Scientist: The target is the catalytic subunit of molybdopterin synthase from Balneolaceae, possibly just one domain of it.

Target sequence: MKNNESIFIDVQQETLNLQKASDFVNHPEAGAVNLFVGTTRNHHDGKRVIELYYDCYREMAIKELRKIAEKMLEKHDLKRIWITHRTGLVPIGEASIILAVSSAHRKNAFEATAEAMELIKKEVPIWKKERFGDETVWKEEKLIENDGEGKGEK

The starting design is a 72-residue minibinder: SNPMLGMSDEELKEVVKNDPEKVGDLYEQFLAQGRMTPRVWNLFVELFEAMKAGDDEEAVRVLKQLLAIFAQ

The two are predicted to dock like this:
Amino acid sequence: MKNNESIFIDVQQETLNLQKASDFVNHPEAGAVNLFVGTTRNHHDGKRVIELYYDCYREMAIKELRKIAEKMLEKHDLKRIWITHRTGLVPIGEASIILAVSSAHRKNAFEATAEAMELIKKEVPIWKKERFGDETVWKEEKLIENDGEGKGEK
Amino acid sequence: SNPMLGMSDEELKEVVKNDPEKVGDLYEQFLAQGRMTPRVWNLFVELFEAMKAGDDEEAVRVLKQLLAIFAQ
């Protein structure tokens, strides 16, 4: 399960690199590159968020991210795909995830980006905690929520 | 079916220590069957946290709960 010419996956504590993602997905046959950067917002449910903590079992997170990358590459006829997710403390405004794709035409890139993000939220075992205001109590949230799936029922 | 359903506590302890791929396979089975409910998800988070901490007894305790649900 290692990176190749078409797929780059990593889960890392270090700051994510948008320029490397963009450079990786460039391809002479690609007429479209689409980039998604998931950033930390300063508000959640009306409360000010100071920072996010992301945690995972790294090998499992990489395994599930690679499965999604392989599906998107095949289903949407992509040239290349890059997924990196940050773990540990992610300050406000910094990227927690970078997803980049390239394809011959823009429709494939847009559709693959949207579907990949839905699947990442639904299937990848990465979870988060949010720190609010001056609170010292961490709030844990899952990265899987989807409209109409019933997972919000308690 | 899942090969862990017949395992003893000691065999499950060996899995969580040295064969996390079997845990990953169970995770994927829950996904594939549309059975990744909030309860199952929270149990997997607990399991992965215990495995990362090296708390093999807690990991086995949580894994057994997941296996009991899976067998239903």

Where does it sit?

Colleague: Its second and third helices cover target Tyr57, Met60, Pro125 and Trp127, a largely nonpolar patch bordered by charged residues such as Asp55, Lys63 and Glu64. Every structure and effect on binding here is a computational judgment from a predicted interface, not a measurement.

Scientist: Binder Pro20, in helix 2, rests against target Tyr57. Is Pro20→Gln predicted to strengthen or weaken binding?

Colleague: To weaken it. Glutamine keeps that contact and adds a hydrogen bond, but binder Asp25 loses its salt bridge to target Lys63, which may outweigh the gain.

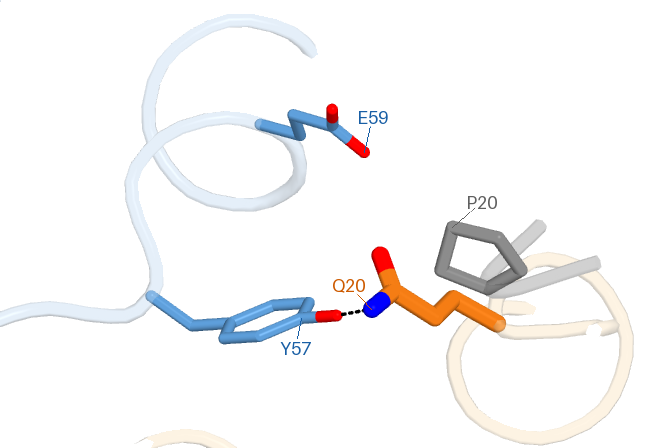
Pro20→Gln near target Tyr57 and Glu59, with the old side chain gray, the new one orange and target residues blue. In every panel, a dashed line is a polar contact in that particular model; the text follows the consensus of the predictions, so the two can differ.

Scientist: Phe48, in binder helix 3, touches target Tyr57, Met60, Pro125 and Trp127. Would Phe48→Glu make a stronger or weaker candidate?

Colleague: Far weaker, by prediction, with no reliable placement on the target. Burying a charge in that nonpolar patch is probably too costly.

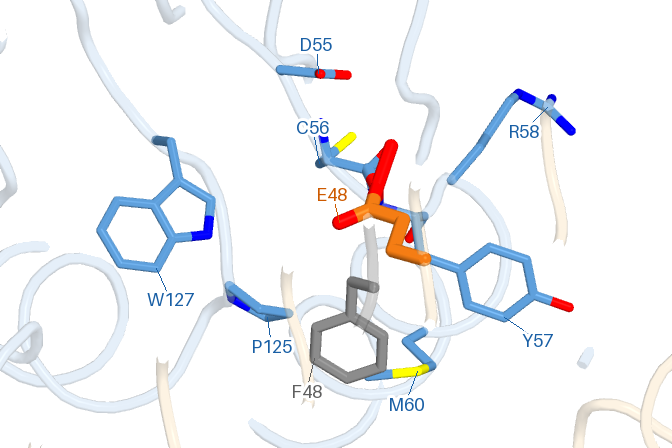
Phe48→Glu among target Tyr57, Met60, Pro125 and Trp127.

Scientist: Further along that helix, Met51 leans on target Tyr57. Is Met51→Arg beneficial, detrimental or neutral?

Colleague: Predicted to be severely detrimental. No convincing complex emerges, perhaps because charged arginine covers the ring less well than nonpolar methionine.

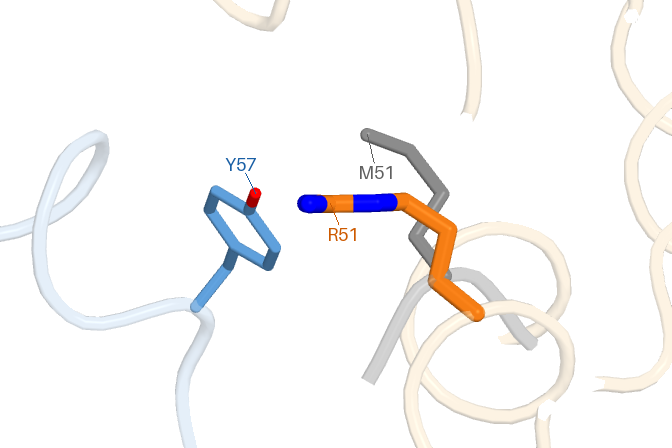
Met51→Arg overlaid on the earlier design's pose, beside target Tyr57.

Scientist: Binder Tyr27, in helix 2, contacts target Glu64 and Pro125 and hydrogen-bonds to the Glu123 backbone. Would Tyr27→Leu leave binding unaffected?

Colleague: No, predicted binding drops sharply, and the pose becomes uncertain. Leucine lacks both ring and hydroxyl, and either could matter.

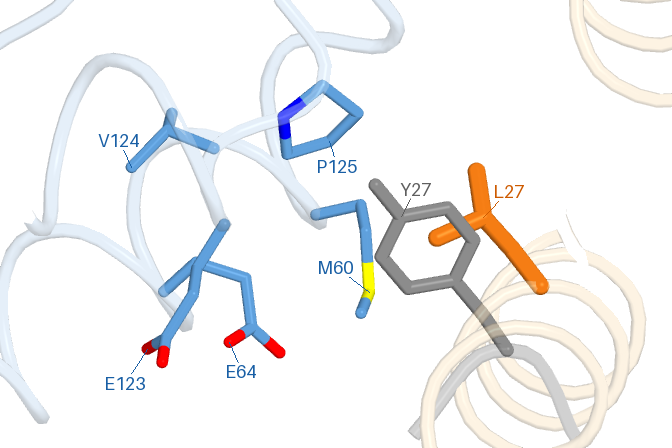
Tyr27→Leu near target Glu64, Glu123 and Pro125.

Scientist: Binder Val45, in helix 3, touches target Trp127 and Lys142. Does Val45→Tyr enhance binding?

Colleague: Yes, in the prediction, so this mutant becomes the baseline for further edits. Tyrosine lies against target Asp55, Trp127 and Lys129, hydrogen-bonding to both charged residues. Its reach probably helps, although binder Glu49 loses contact with target Trp127.

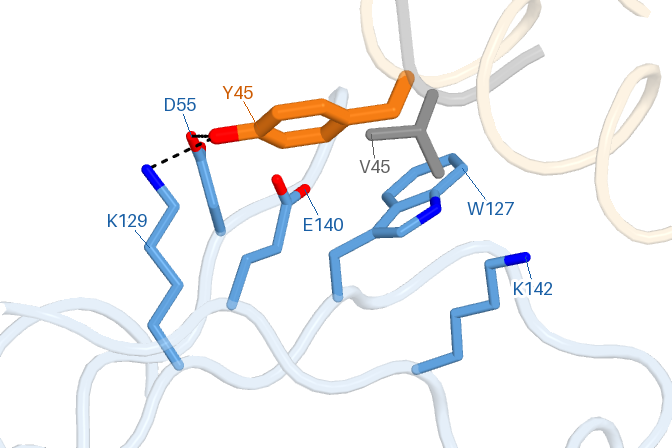
Val45→Tyr near target Asp55, Trp127, Lys129 and Lys142.

Scientist: With that tyrosine spanning target Asp55, Trp127 and Lys129, does Tyr45→Met strengthen or weaken binding?

Colleague: It is predicted to weaken it. Methionine touches target Pro125 and Trp127 but leaves Asp55 and Lys129, suggesting that a flexible chain fills this space less well.

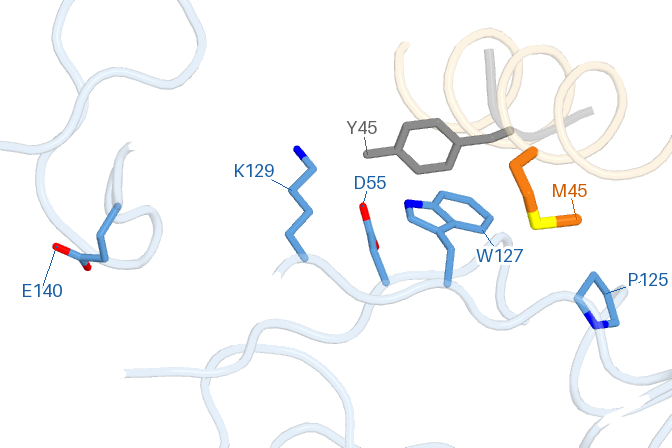
Tyr45→Met near target Asp55, Pro125, Trp127 and Lys129.

Scientist: Starting from the same tyrosine contacts, would Tyr45→Trp be a stronger or weaker candidate?

Colleague: Much weaker, the prediction suggests. Tryptophan still meets target Asp55 and Trp127, but loses Lys129 and the hydrogen bonds. Its fused rings may be the wrong shape.

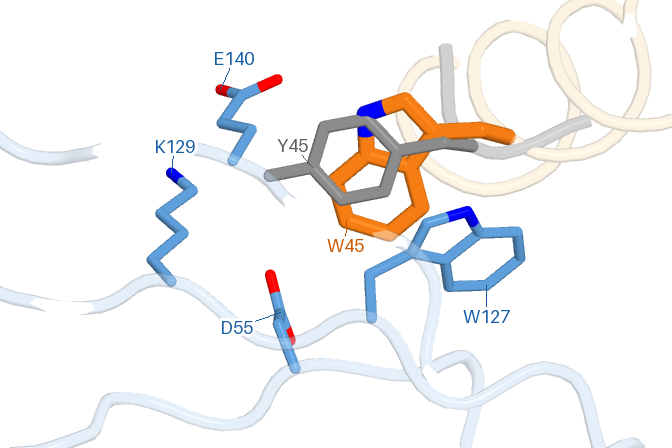
Tyr45→Trp near target Asp55, Trp127 and Lys129.

Scientist: Binder Glu28, in helix 2, forms salt bridges with target Lys63 and Lys67 while pressing against Glu64. How would you label Glu28→Asp?

Colleague: Beneficial, as computed, and it joins the baseline. Aspartate keeps the bridges and remains near target Glu64 without pressing on it, which may ease repulsion.

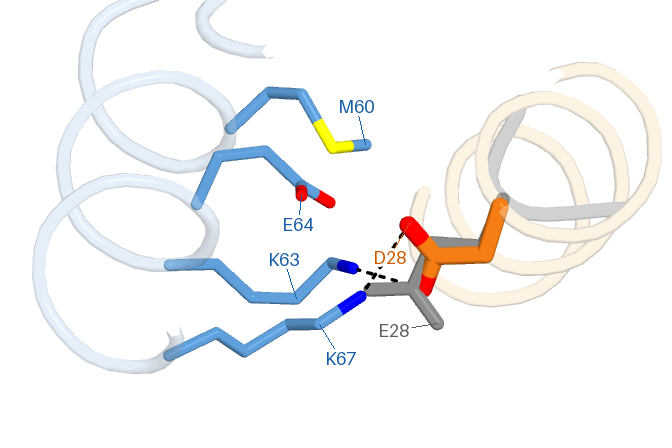
Glu28→Asp near target Lys63, Glu64 and Lys67.

Scientist: Binder Tyr27 still meets target Glu64, Pro125 and the Glu123 backbone. Would Tyr27→Ala leave binding unchanged?

Colleague: No, expected binding falls steeply, with no dependable pose. As with leucine, losing the tyrosine's packing and hydrogen bond is the likely cause.

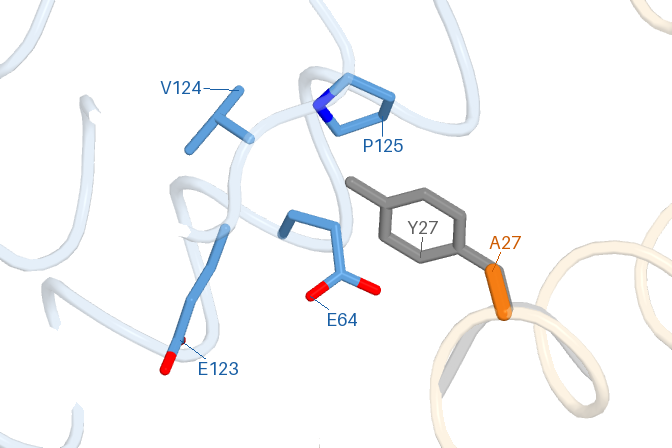
Tyr27→Ala overlaid on the earlier design's pose, near target Glu64, Glu123 and Pro125.

Scientist: Binder Tyr45 now lies against target Asp55 and Trp127 and hydrogen-bonds to Asp55 and Lys129. Does Tyr45→Trp enhance binding on this baseline?

Colleague: No, predicted binding is again greatly diminished. The packing survives, but the hydrogen bonds go and binder Phe44 loses target Trp127, possibly through crowding.

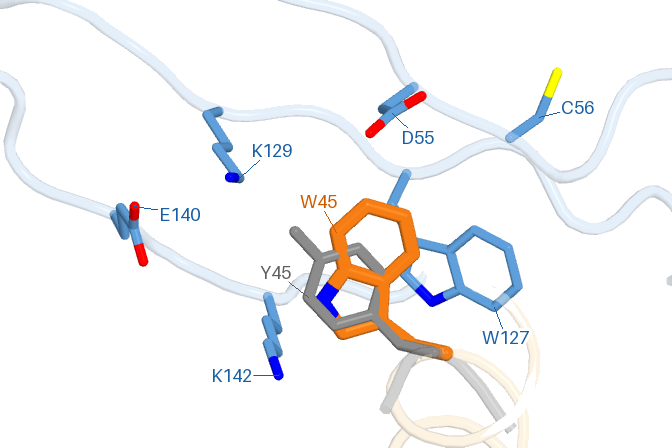
Tyr45→Trp near target Asp55, Cys56, Trp127 and Lys129.

Scientist: That Phe44, in helix 3, touches target Trp127 in the baseline. Should Phe44→Ile strengthen or weaken binding?

Colleague: The prediction is weaker binding. Isoleucine still touches the tryptophan, so the contacts don't explain the loss.

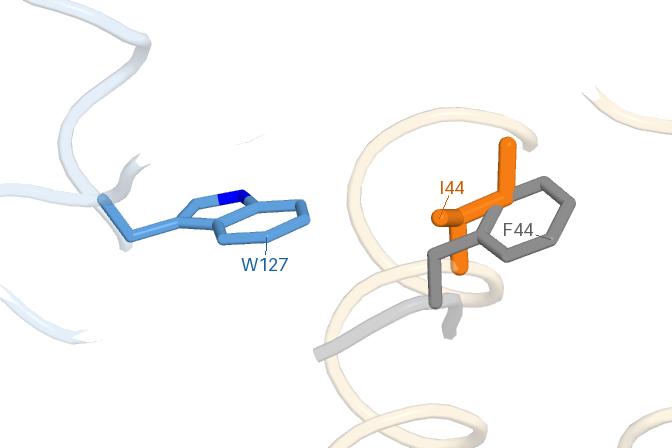
Phe44→Ile beside target Trp127.

Scientist: Binder Gly24, in helix 2, only grazes target Met60 and Lys63. Is the Gly24→Phe mutant a stronger or weaker candidate?

Colleague: Stronger, as modelled, and it becomes the baseline. The ring spreads over target Tyr57, Glu59, Met60 and Lys63, probably filling vacant space, though binder Pro20 loses its contact with the tyrosine.

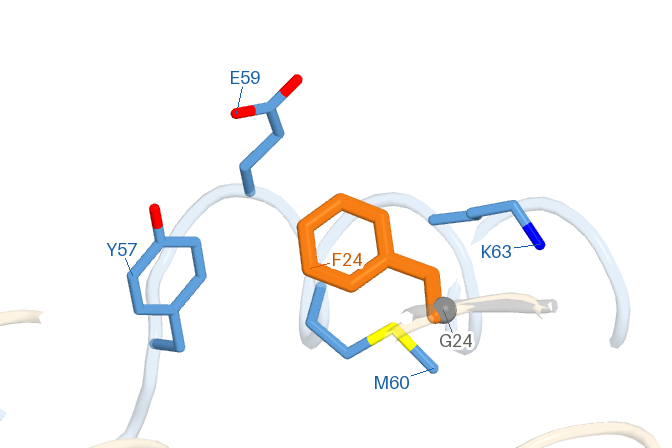
Gly24→Phe among target Tyr57, Glu59, Met60 and Lys63.

Scientist: Binder Asp28 pairs with target Lys63 and Lys67, close to Glu64. Is Asp28→Ser beneficial, detrimental or neutral?

Colleague: Detrimental, by prediction. Serine hardly reaches the target. Binder Glu21 picks up a salt bridge to target Lys63, but that apparently cannot replace those lost.

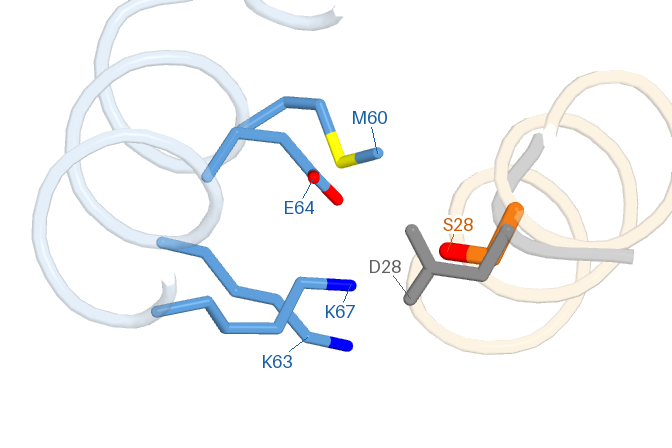
Asp28→Ser near target Lys63, Glu64 and Lys67.

Scientist: Binder Leu31, in helix 2, rests on target Glu123. Would binding be unaffected by Leu31→Phe?

Colleague: No, it is expected to drop. Phenylalanine touches target Lys122 as well as Glu123, so the contacts offer no clear reason.

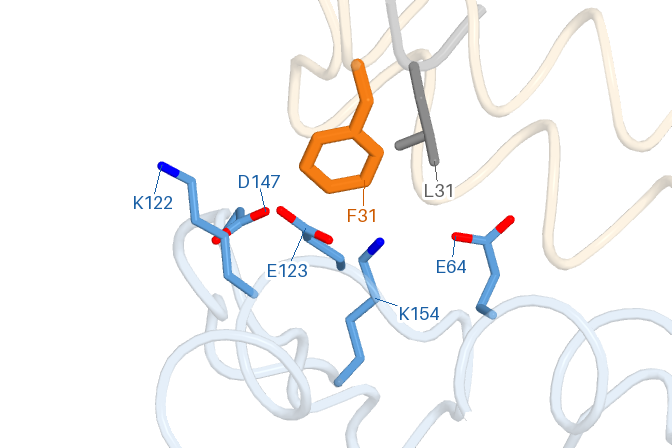
Leu31→Phe near target Glu64, Lys122 and Glu123.

Scientist: Binder Tyr45 currently contacts target Asp55 and Trp127 and hydrogen-bonds to Lys129. Does Tyr45→Phe enhance binding?

Colleague: No, computed binding is essentially unaltered, and tyrosine stays. Phenylalanine keeps the packing and adds target Leu143 without hydrogen bonding. Ring shape therefore seems more important than the hydroxyl.

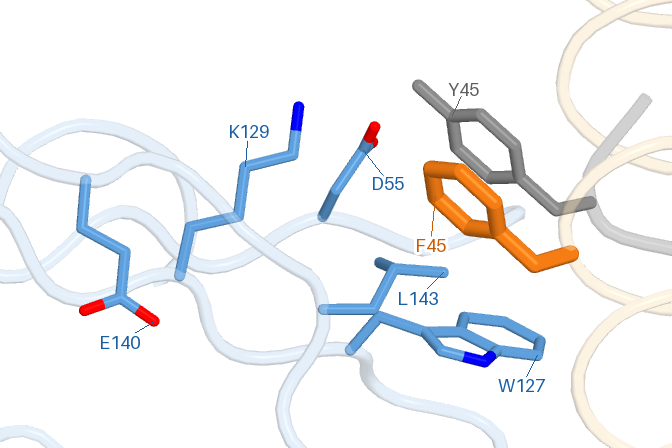
Tyr45→Phe near target Asp55, Trp127, Lys129 and Leu143.

Scientist: Binder Phe48 now touches target Tyr57, Met60 and Trp127. Does Phe48→Val strengthen or weaken binding?

Colleague: It is predicted to strengthen it, and valine enters the baseline. It contacts target Cys56, Tyr57 and Trp127, while binder Phe44 reaches target Met60, and binder Pro20 and Asp25 regain their partners. A smaller nonpolar residue may let the helices settle better.

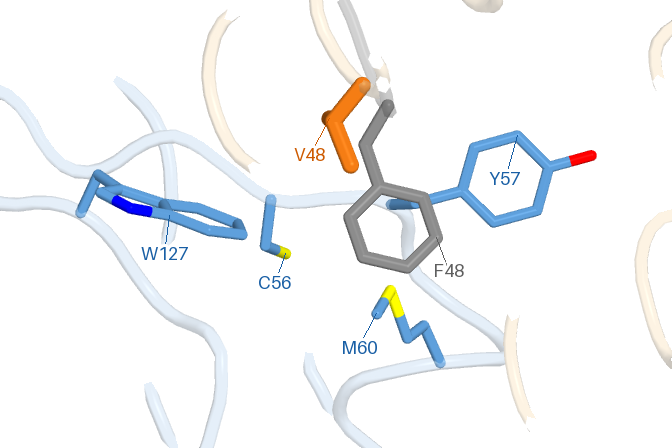
Phe48→Val among target Cys56, Tyr57, Met60 and Trp127.

Scientist: Binder Leu31 still rests on target Glu123. With valine in place, would Leu31→Phe be a stronger or weaker candidate?

Colleague: Far weaker in this prediction, with no trustworthy pose. There may be too little room for the ring.

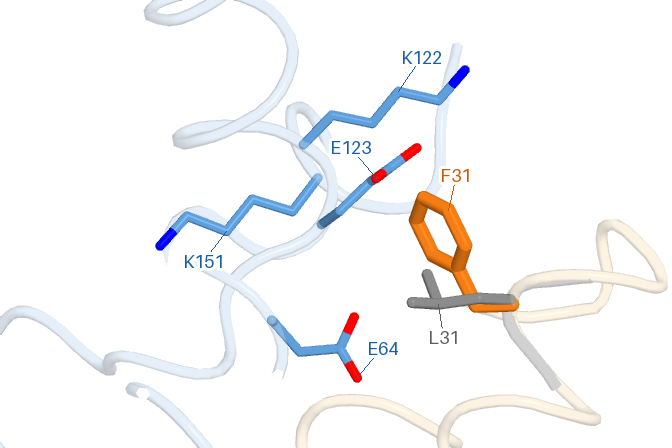
Leu31→Phe overlaid on the earlier design's pose, near target Lys122 and Glu123.

Scientist: Gly34, in a binder loop, makes no consistent target contact. Which label fits Gly34→Ser?

Colleague: Neutral, as predicted, so glycine stays. Serine finds no lasting partner either, which probably explains why.

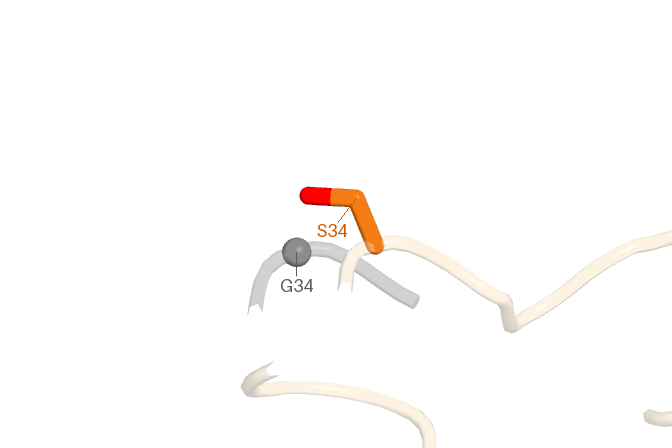
Gly34→Ser, with no target residue close enough to draw.

Scientist: Binder Trp41, in helix 3, touches target Pro125, Trp127 and Lys151, with a backbone hydrogen bond to Trp127. Would Trp41→Leu leave binding as it is?

Colleague: No, modelled binding drops. Leucine touches only target Trp127 and Gly148, and binder Tyr45 loses a hydrogen bond to target Asp55. Tryptophan's broad ring probably covers this surface better.

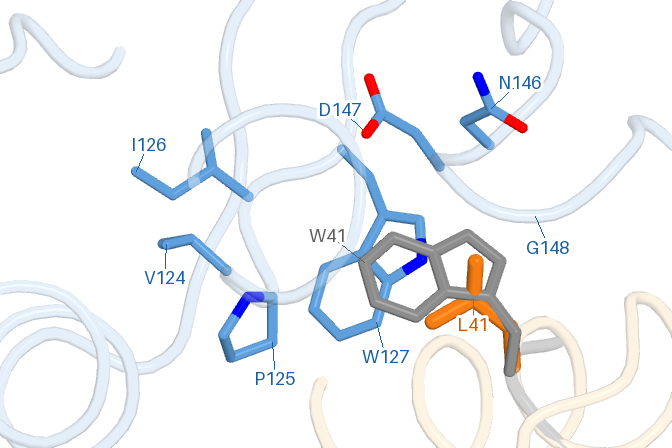
Trp41→Leu near target Pro125, Trp127 and Gly148.

Scientist: Which design comes out best overall?

Colleague: Gly24→Phe/Glu28→Asp/Val45→Tyr/Phe48→Val, which is predicted to bind far better than the start and has a confidently modelled interface.

Its sequence: SNPMLGMSDEELKEVVKNDPEKVFDLYDQFLAQGRMTPRVWNLFYELVEAMKAGDDEEAVRVLKQLLAIFAQ

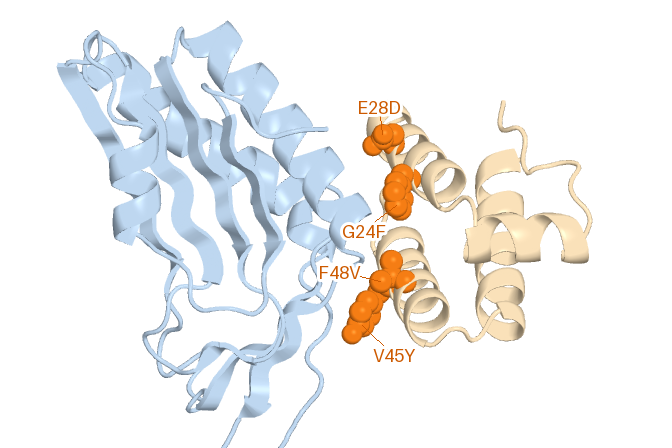
The final complex, with the target pale blue, the binder pale orange and side chains that differ from the start as orange spheres.

Scientist: What does this target want from a binder?

Colleague: The predictions favor well-fitted nonpolar cover over target Tyr57, Met60, Pro125 and Trp127. On binder helix 2, that means phenylalanine at 24 and tyrosine at 27, supported by leucine at 31 and a short acid at 28 facing the target's lysines. On helix 3, they favor tryptophan at 41, phenylalanine at 44, tyrosine or phenylalanine at 45, compact valine at 48 and methionine at 51.

They argue against putting glutamate at 48 or arginine at 51, trading the rings at 27, 41, 44 or 45 for aliphatic chains, and removing the charge at 28. Bulk has to suit the position: it helps at 24, but tryptophan at 45 and phenylalanine at 31 fare worse. An extra hydrogen bond is no guarantee either, as glutamine at 20 shows.